# Reading a minibinder interface on a DsrE family protein

A lone phenylalanine sits among the leucines and valines of this binding site, where helices meet strands on a DsrE family protein from Actinomycetota. The binder is a 69-residue minibinder. Every structure and effect below is computed, and no binding has been measured.

Target sequence: MVVRRIVFVLNRAGTSESTATALELIERLLAGGHRVSVFAHDDAVTLSAGDGESARIVASLLRRGVHGAALDWVVERPAADALGVADRQAPGVIPGDHADLWAFIRHADVVLTPDGGA

Starting binder: DLHIPNIPVVREMLLYLLRKFRKKGAIQNWTITIYLHDDHHDDHHDDHHDDHHERFVFPLKDVMRYFDQ

Folding the sequences together gives this model.
Amino acid sequence: MVVRRIVFVLNRAGTSESTATALELIERLLAGGHRVSVFAHDDAVTLSAGDGESARIVASLLRRGVHGAALDWVVERPAADALGVADRQAPGVIPGDHADLWAFIRHADVVLTPDGGA
Amino acid sequence: DLHIPNIPVVREMLLYLLRKFRKKGAIQNWTITIYLHDDHHDDHHDDHHDDHHERFVFPLKDVMRYFDQ
Repeated sequence: MVVRRIVFVLNRAGTSESTATALELIERLLAGGHRVSVFAHDDAVTLSAGDGESARIVASLLRRGVHGAALDWVVERPAADALGVADRQAPGVIPGDHADLWAFIRHADVVLTPDGGA
Repeated sequence: DLHIPNIPVVREMLLYLLRKFRKKGAIQNWTITIYLHDDHHDDHHDDHHDDHHERFVFPLKDVMRYFDQ
């Protein structure tokens, strides 16, 4: 099996069906032994914040990935600040910017953009 | 015609997404981008270009037609 690098660019909160599907697919890819990188911007910075179900899922995924750094989860810092969630991110979430997104894409085998992000 | 590179993880992801969305009758606006790397890419840390050799971009709805034949 060849390990692949998959990037998800997420822009919607956890109430979106596309976001729920993306989280399920991320779990399946990690279980399959692949590397996943997430860049969350706009409302998606809330997915990994607080005590909601999506934040628990993200925290769980990050705990699974500790060995071998299988999952990277970056939230866009200005968006997280604007939505008041920068200090409430799950352990292991990294505040960042578009330079981090570019670095993910640079080494990606596949990039997925749910809801056709512009 | 739509050409999807033969990468096992890509096929598995697409089949998963198609089963989920076809059953519900919804068309989602997912965009899927696949990058192929040069097998013998010998850039000795000289990074004047992207590492990617080829780029394929397609919306998920076009893939549905591909697997429907």

The starting binder lays its helix against target Leu25 and Leu29 and pairs its strand with the target's backbone at Asp109, Val111 and Thr113. Each variant is compared with the reference, the best design so far, which is initially this one.

## 1. Positions 16, 20 and 24

What happens with valine in place of Tyr16, isoleucine in place of Lys20 and glutamate in place of Lys24, all in the binder's helix?

Prediction: The variant ranks about the same, and the reference stays. Tyr16's hydrogen bond to target Glu24 disappears, as do the lysines' salt bridges to target Glu24 and Glu17. Ile20 instead packs against target Leu25, Arg28 and Leu29, so nonpolar contact may offset the polar losses.

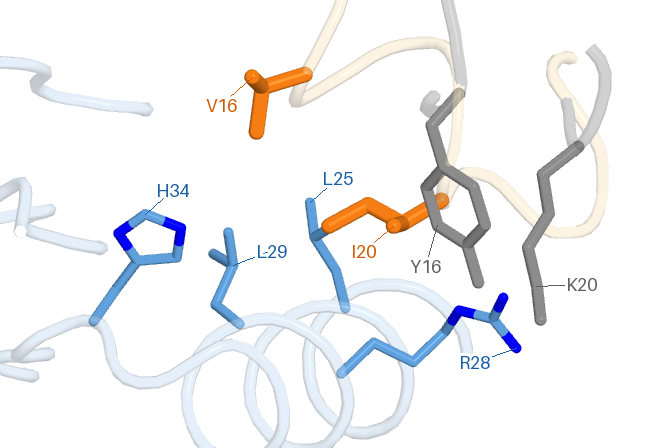
Ile20 and Val16 near target Leu25, Arg28, Leu29 and His34, with old side chains gray, new ones orange and target residues blue. In every panel, a dashed line is a polar contact in that particular model; the description keeps to bonds found in a majority of the models.

## 2. Positions 24, 30 and 52

How does the binder fare with histidine in place of helical Lys24, threonine in place of Trp30 in the strand and tyrosine in place of His52 in a loop?

Prediction: It ranks worse, with no reliable placement on the target. Trp30 normally hydrogen-bonds to target Ser18 and packs against Thr21, Ala22, Leu112 and Pro114, a space threonine cannot fill. That is a plausible cause, but the substitutions are not tested separately.

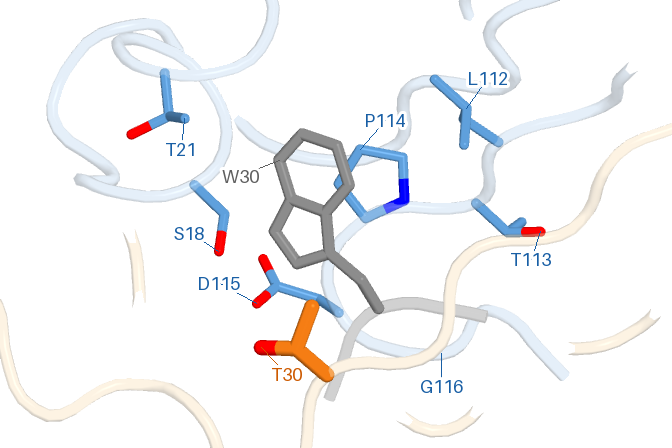
Thr30 overlaid on the earlier pose, near target Ser18, Thr21 and Leu112 through Gly116.

## 3. Position 34

What does tyrosine in place of Ile34 do in the binder's strand?

Prediction: Binding is less likely, by the model, and the pose becomes uncertain. Ile34 only grazes target Asp109, so lost contacts explain little. The larger ring may disturb the strand's fit.

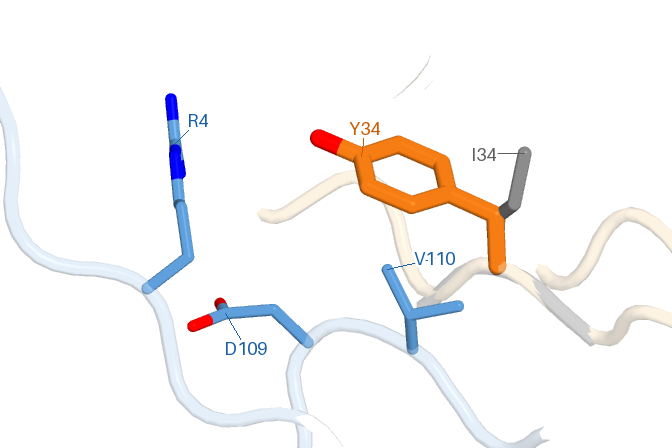
Tyrosine in place of Ile34, with target Arg4, Asp109 and Val110.

## 4. Position 29

What follows from isoleucine in place of Asn29, just before the binder's strand?

Prediction: The substitution is predicted to weaken binding, and no dependable pose emerges. Asn29 rests on target Asp115 and shares a backbone hydrogen bond with Gly116. Branched isoleucine may restrict the loop conformation that allows this.

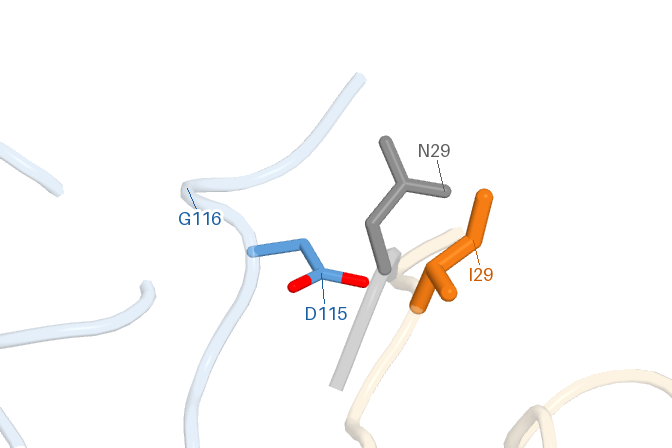
Isoleucine in place of Asn29, with target Asp115 and Gly116.

## 5. Position 35

How does arginine in place of Tyr35 affect the binder's strand?

Prediction: This variant ranks worse and cannot be placed with confidence. Tyr35 covers target Ile105 and Val111 while its backbone pairs with Asp109. A flexible, charged side chain probably suits that nonpolar patch poorly.

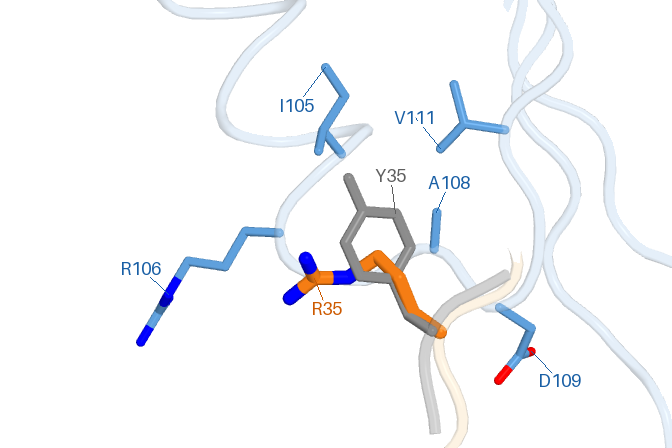
Arginine in place of Tyr35, with target Ile105, Arg106, Ala108, Asp109 and Val111.

## 6. Positions 28, 29 and 32

What comes of methionine in place of Gln28 and aspartate in place of Asn29 in the binder's loop, plus valine in place of Ile32 in its strand?

Prediction: The ranking is essentially unchanged, and none is kept. Binder position 28 makes no lasting contact either way, and Val32 still meets target Leu112. Asp29, similar in shape to asparagine, stays against target Asp115, although the backbone bond to Gly116 is lost.

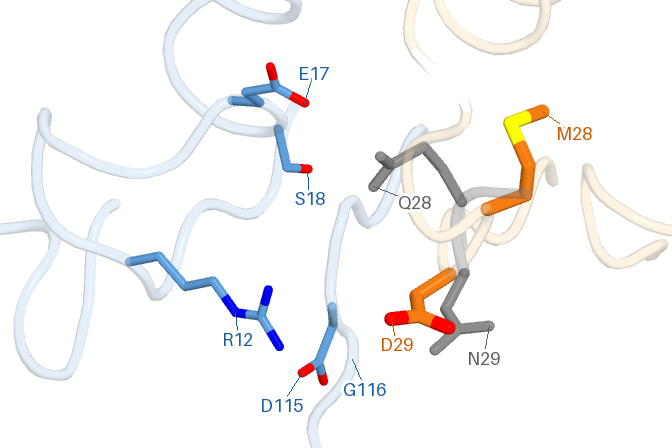
Asp29 and Met28 near target Arg12, Glu17, Ser18, Asp115 and Gly116.

## 7. Position 20

What is the effect of glutamate in place of Lys20 in the binder's helix?

Prediction: It is predicted to strengthen binding, and the variant becomes the reference. The pose shifts, exchanging Lys20's salt bridge with target Glu24 for a backbone hydrogen bond between Glu20 and target Arg28. Binder Tyr16 now packs against and hydrogen-bonds to target His34. A negative charge plausibly suits the neighborhood of Arg28, though the repositioning may matter as much.

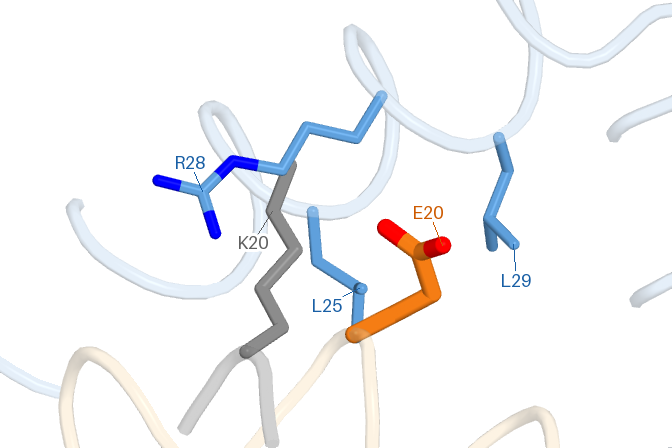
Glutamate in place of Lys20, the old binder overlaid on the new pose, with target Leu25, Arg28 and Leu29.

## 8. Positions 13, 27 and 33

What happens with leucine in place of helical Met13, threonine in place of Ile27 in the loop and isoleucine in place of Thr33 in the strand?

Prediction: The variant ranks better, and all three carry forward. Leu13 keeps the contact with target Arg4 and adds Val110. Thr27 trades packing against target Ser18 and Thr21 for hydrogen bonds to Glu17. Ile33 retains backbone pairing with target Val111 and adds nonpolar contact with it. Any of these could contribute to the gain.

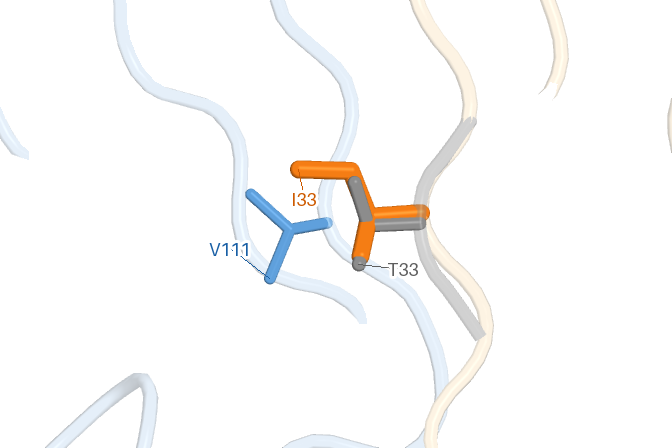
Isoleucine in place of Thr33, with target Val111.

## 9. Position 35

What does phenylalanine in place of Tyr35 do in the binder's strand?

Prediction: The two rank about equally, so tyrosine stays. Phe35 preserves the contacts with target Ile105, Val111 and Asp109 and also reaches Ala108. Together with the arginine result, this suggests that the ring matters more than the hydroxyl.

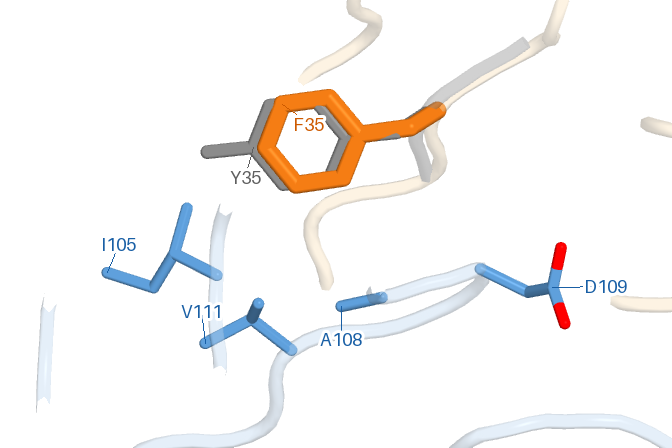
Phenylalanine in place of Tyr35, with target Ile105, Ala108, Asp109 and Val111.

## 10. Position 29

How does the binder's loop respond to lysine in place of Asn29?

Prediction: The variant ranks far worse. Lys29 keeps the reference's backbone bond to target Asp115 and adds packing there, so local contacts do not explain the drop. Farther away, binder Glu20 and Lys23 lose contacts with target Arg28, and binder Lys24 leaves target Thr21, hinting at a disturbed helix fit.

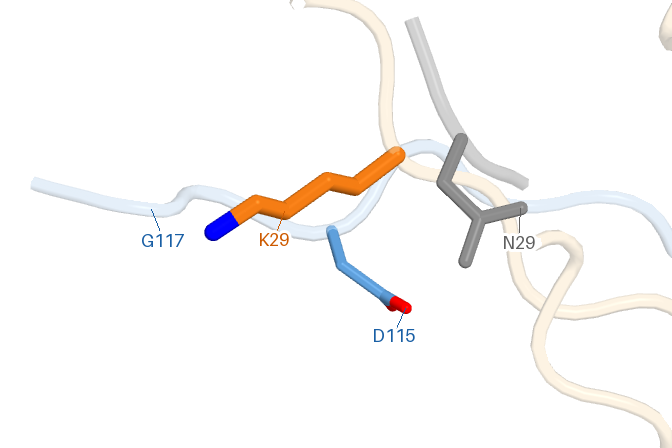
Lysine in place of Asn29, with target Asp115 and Gly117.

## 11. Position 17

What follows from methionine in place of Leu17 in the binder's helix?

Prediction: By the model, this variant is far less likely to bind, and it has no settled pose. Leu17 packs against target Val110 and Leu112. Methionine is also nonpolar, but its longer, unbranched chain may fit that surface poorly.

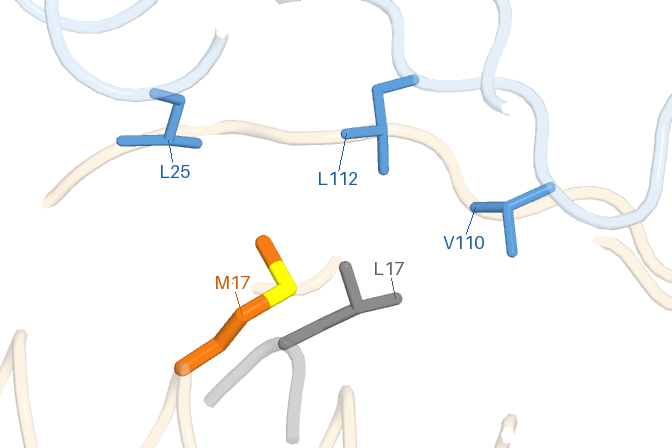
Met17 overlaid on the earlier pose, with target Leu25, Val110 and Leu112.

## 12. Position 26

What comes of serine in place of Ala26 in the binder's loop?

Prediction: Predicted binding hardly changes, and alanine stays. Ala26 only brushes target Glu17 and Thr21, whereas Ser26 hydrogen-bonds to Glu17. The bond may merely replace one with water.

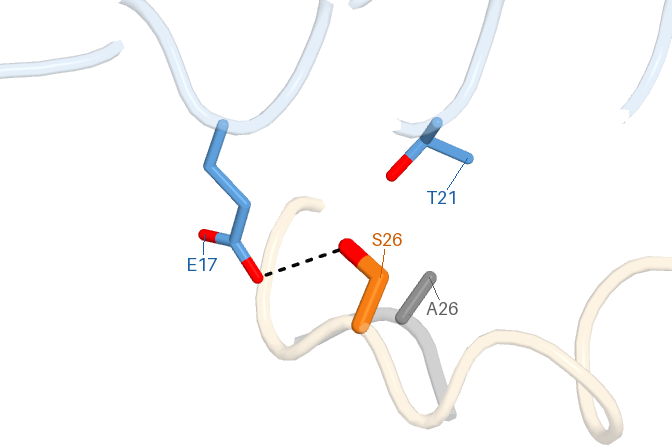
Serine in place of Ala26, with target Glu17 and Thr21.

## 13. Position 24

How does the binder fare with valine in place of Lys24 in its helix?

Prediction: It ranks better and becomes the reference. Lysine packs against target Thr21 and Glu24 and forms a salt bridge with the latter. Valine gives up that bridge and packs against target Glu24 and Leu25, while binder Phe21 regains contact with target Leu112. Better nonpolar packing seems to outweigh the lost charge pair.

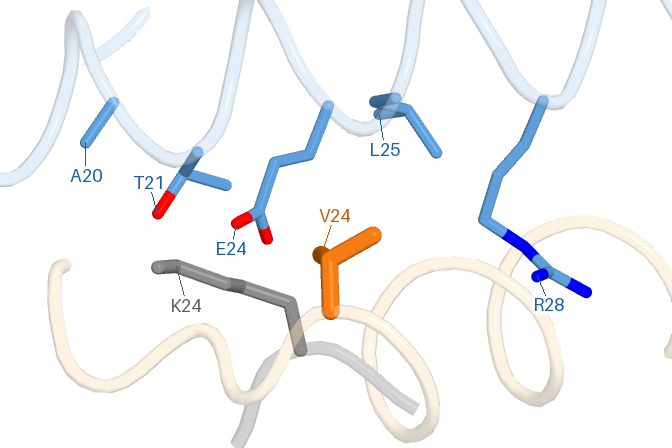
Valine in place of Lys24, with target Ala20, Thr21, Glu24, Leu25 and Arg28.

## 14. Position 33

What is the effect of tyrosine in place of Ile33 in the binder's strand?

Prediction: The ranking holds about level, and isoleucine stays. Both residues pair with and pack against target Val111, so the ring finds no new partner. Binder His52 loses its contacts with target Ile105 and Arg106 at no evident net cost.

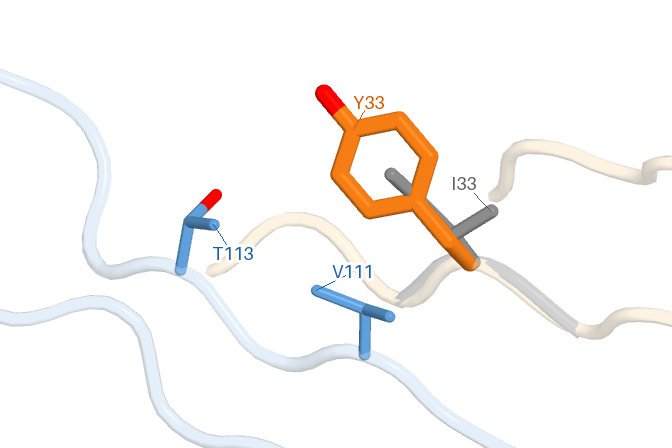
Tyrosine in place of Ile33, with target Val111 and Thr113.

## 15. Position 17

What happens with isoleucine in place of Leu17 in the binder's helix?

Prediction: Binding is about equally likely, by the model, so leucine remains. Each packs against target Val110. Given the methionine result, a compact, branched shape appears to suit this position.

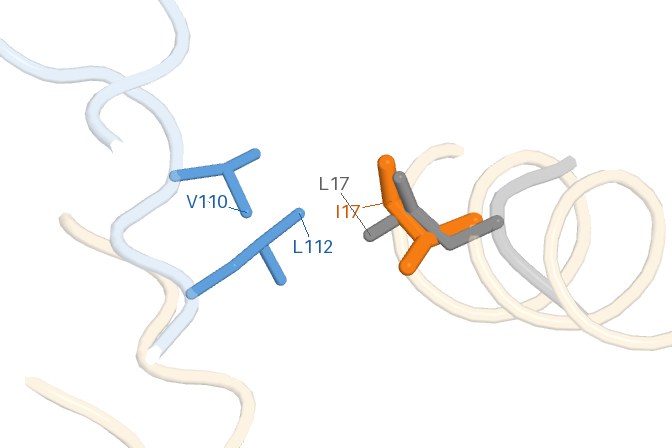
Isoleucine in place of Leu17, with target Val110 and Leu112.

## 16. Position 26

What does proline in place of Ala26 do in the binder's loop?

Prediction: The variant ranks alongside the reference and is not kept. Pro26 packs against target Thr21, which alanine only skims, and binder Val24 joins it. Binder His52 again leaves target Ile105 and Arg106, so gains and losses may cancel.

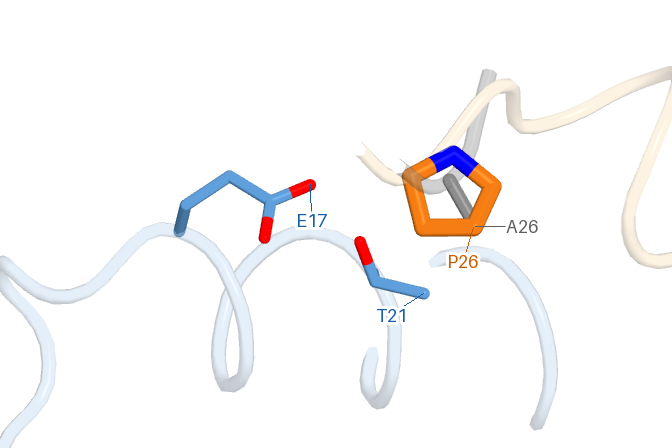
Proline in place of Ala26, with target Glu17 and Thr21.

## The final design

Variant 13 is the best overall, carrying Leu13, Glu20, Val24, Thr27 and Ile33. It ranks far better than the start, and its interface is confidently predicted.

Final binder: DLHIPNIPVVRELLLYLLREFRKVGATQNWTIIIYLHDDHHDDHHDDHHDDHHERFVFPLKDVMRYFDQ

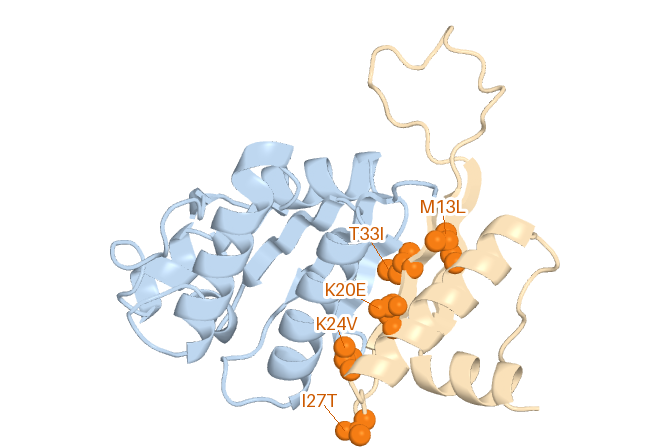
The final complex, with the target pale blue, the binder pale orange and side chains that differ from the start as orange spheres.

## What this target wants

The predictions favor a binder strand paired with the target's backbone through positions 31, 33 and 35, with a large ring near each end. Binder Trp30 lies against the site's phenylalanine, Phe8, and against target Leu112 and Pro114. Tyrosine or phenylalanine at binder position 35 covers target Ile105 and Val111.

On the binder's helix, they favor leucine or isoleucine at 17 against target Val110, valine at 24 against target Leu25, and glutamate at 20, which forms a salt bridge with target Arg28 in the final model. Binder Tyr16 and Phe21 extend this face. Leu13, Thr27 and Ile33 are favored as a group, while binder position 26 accepts alanine, serine or proline.

The predictions disfavor methionine at binder position 17, isoleucine or lysine at 29, tyrosine at 34 and arginine at 35. Shrinking Trp30 also looks risky, although it is tried only alongside other substitutions.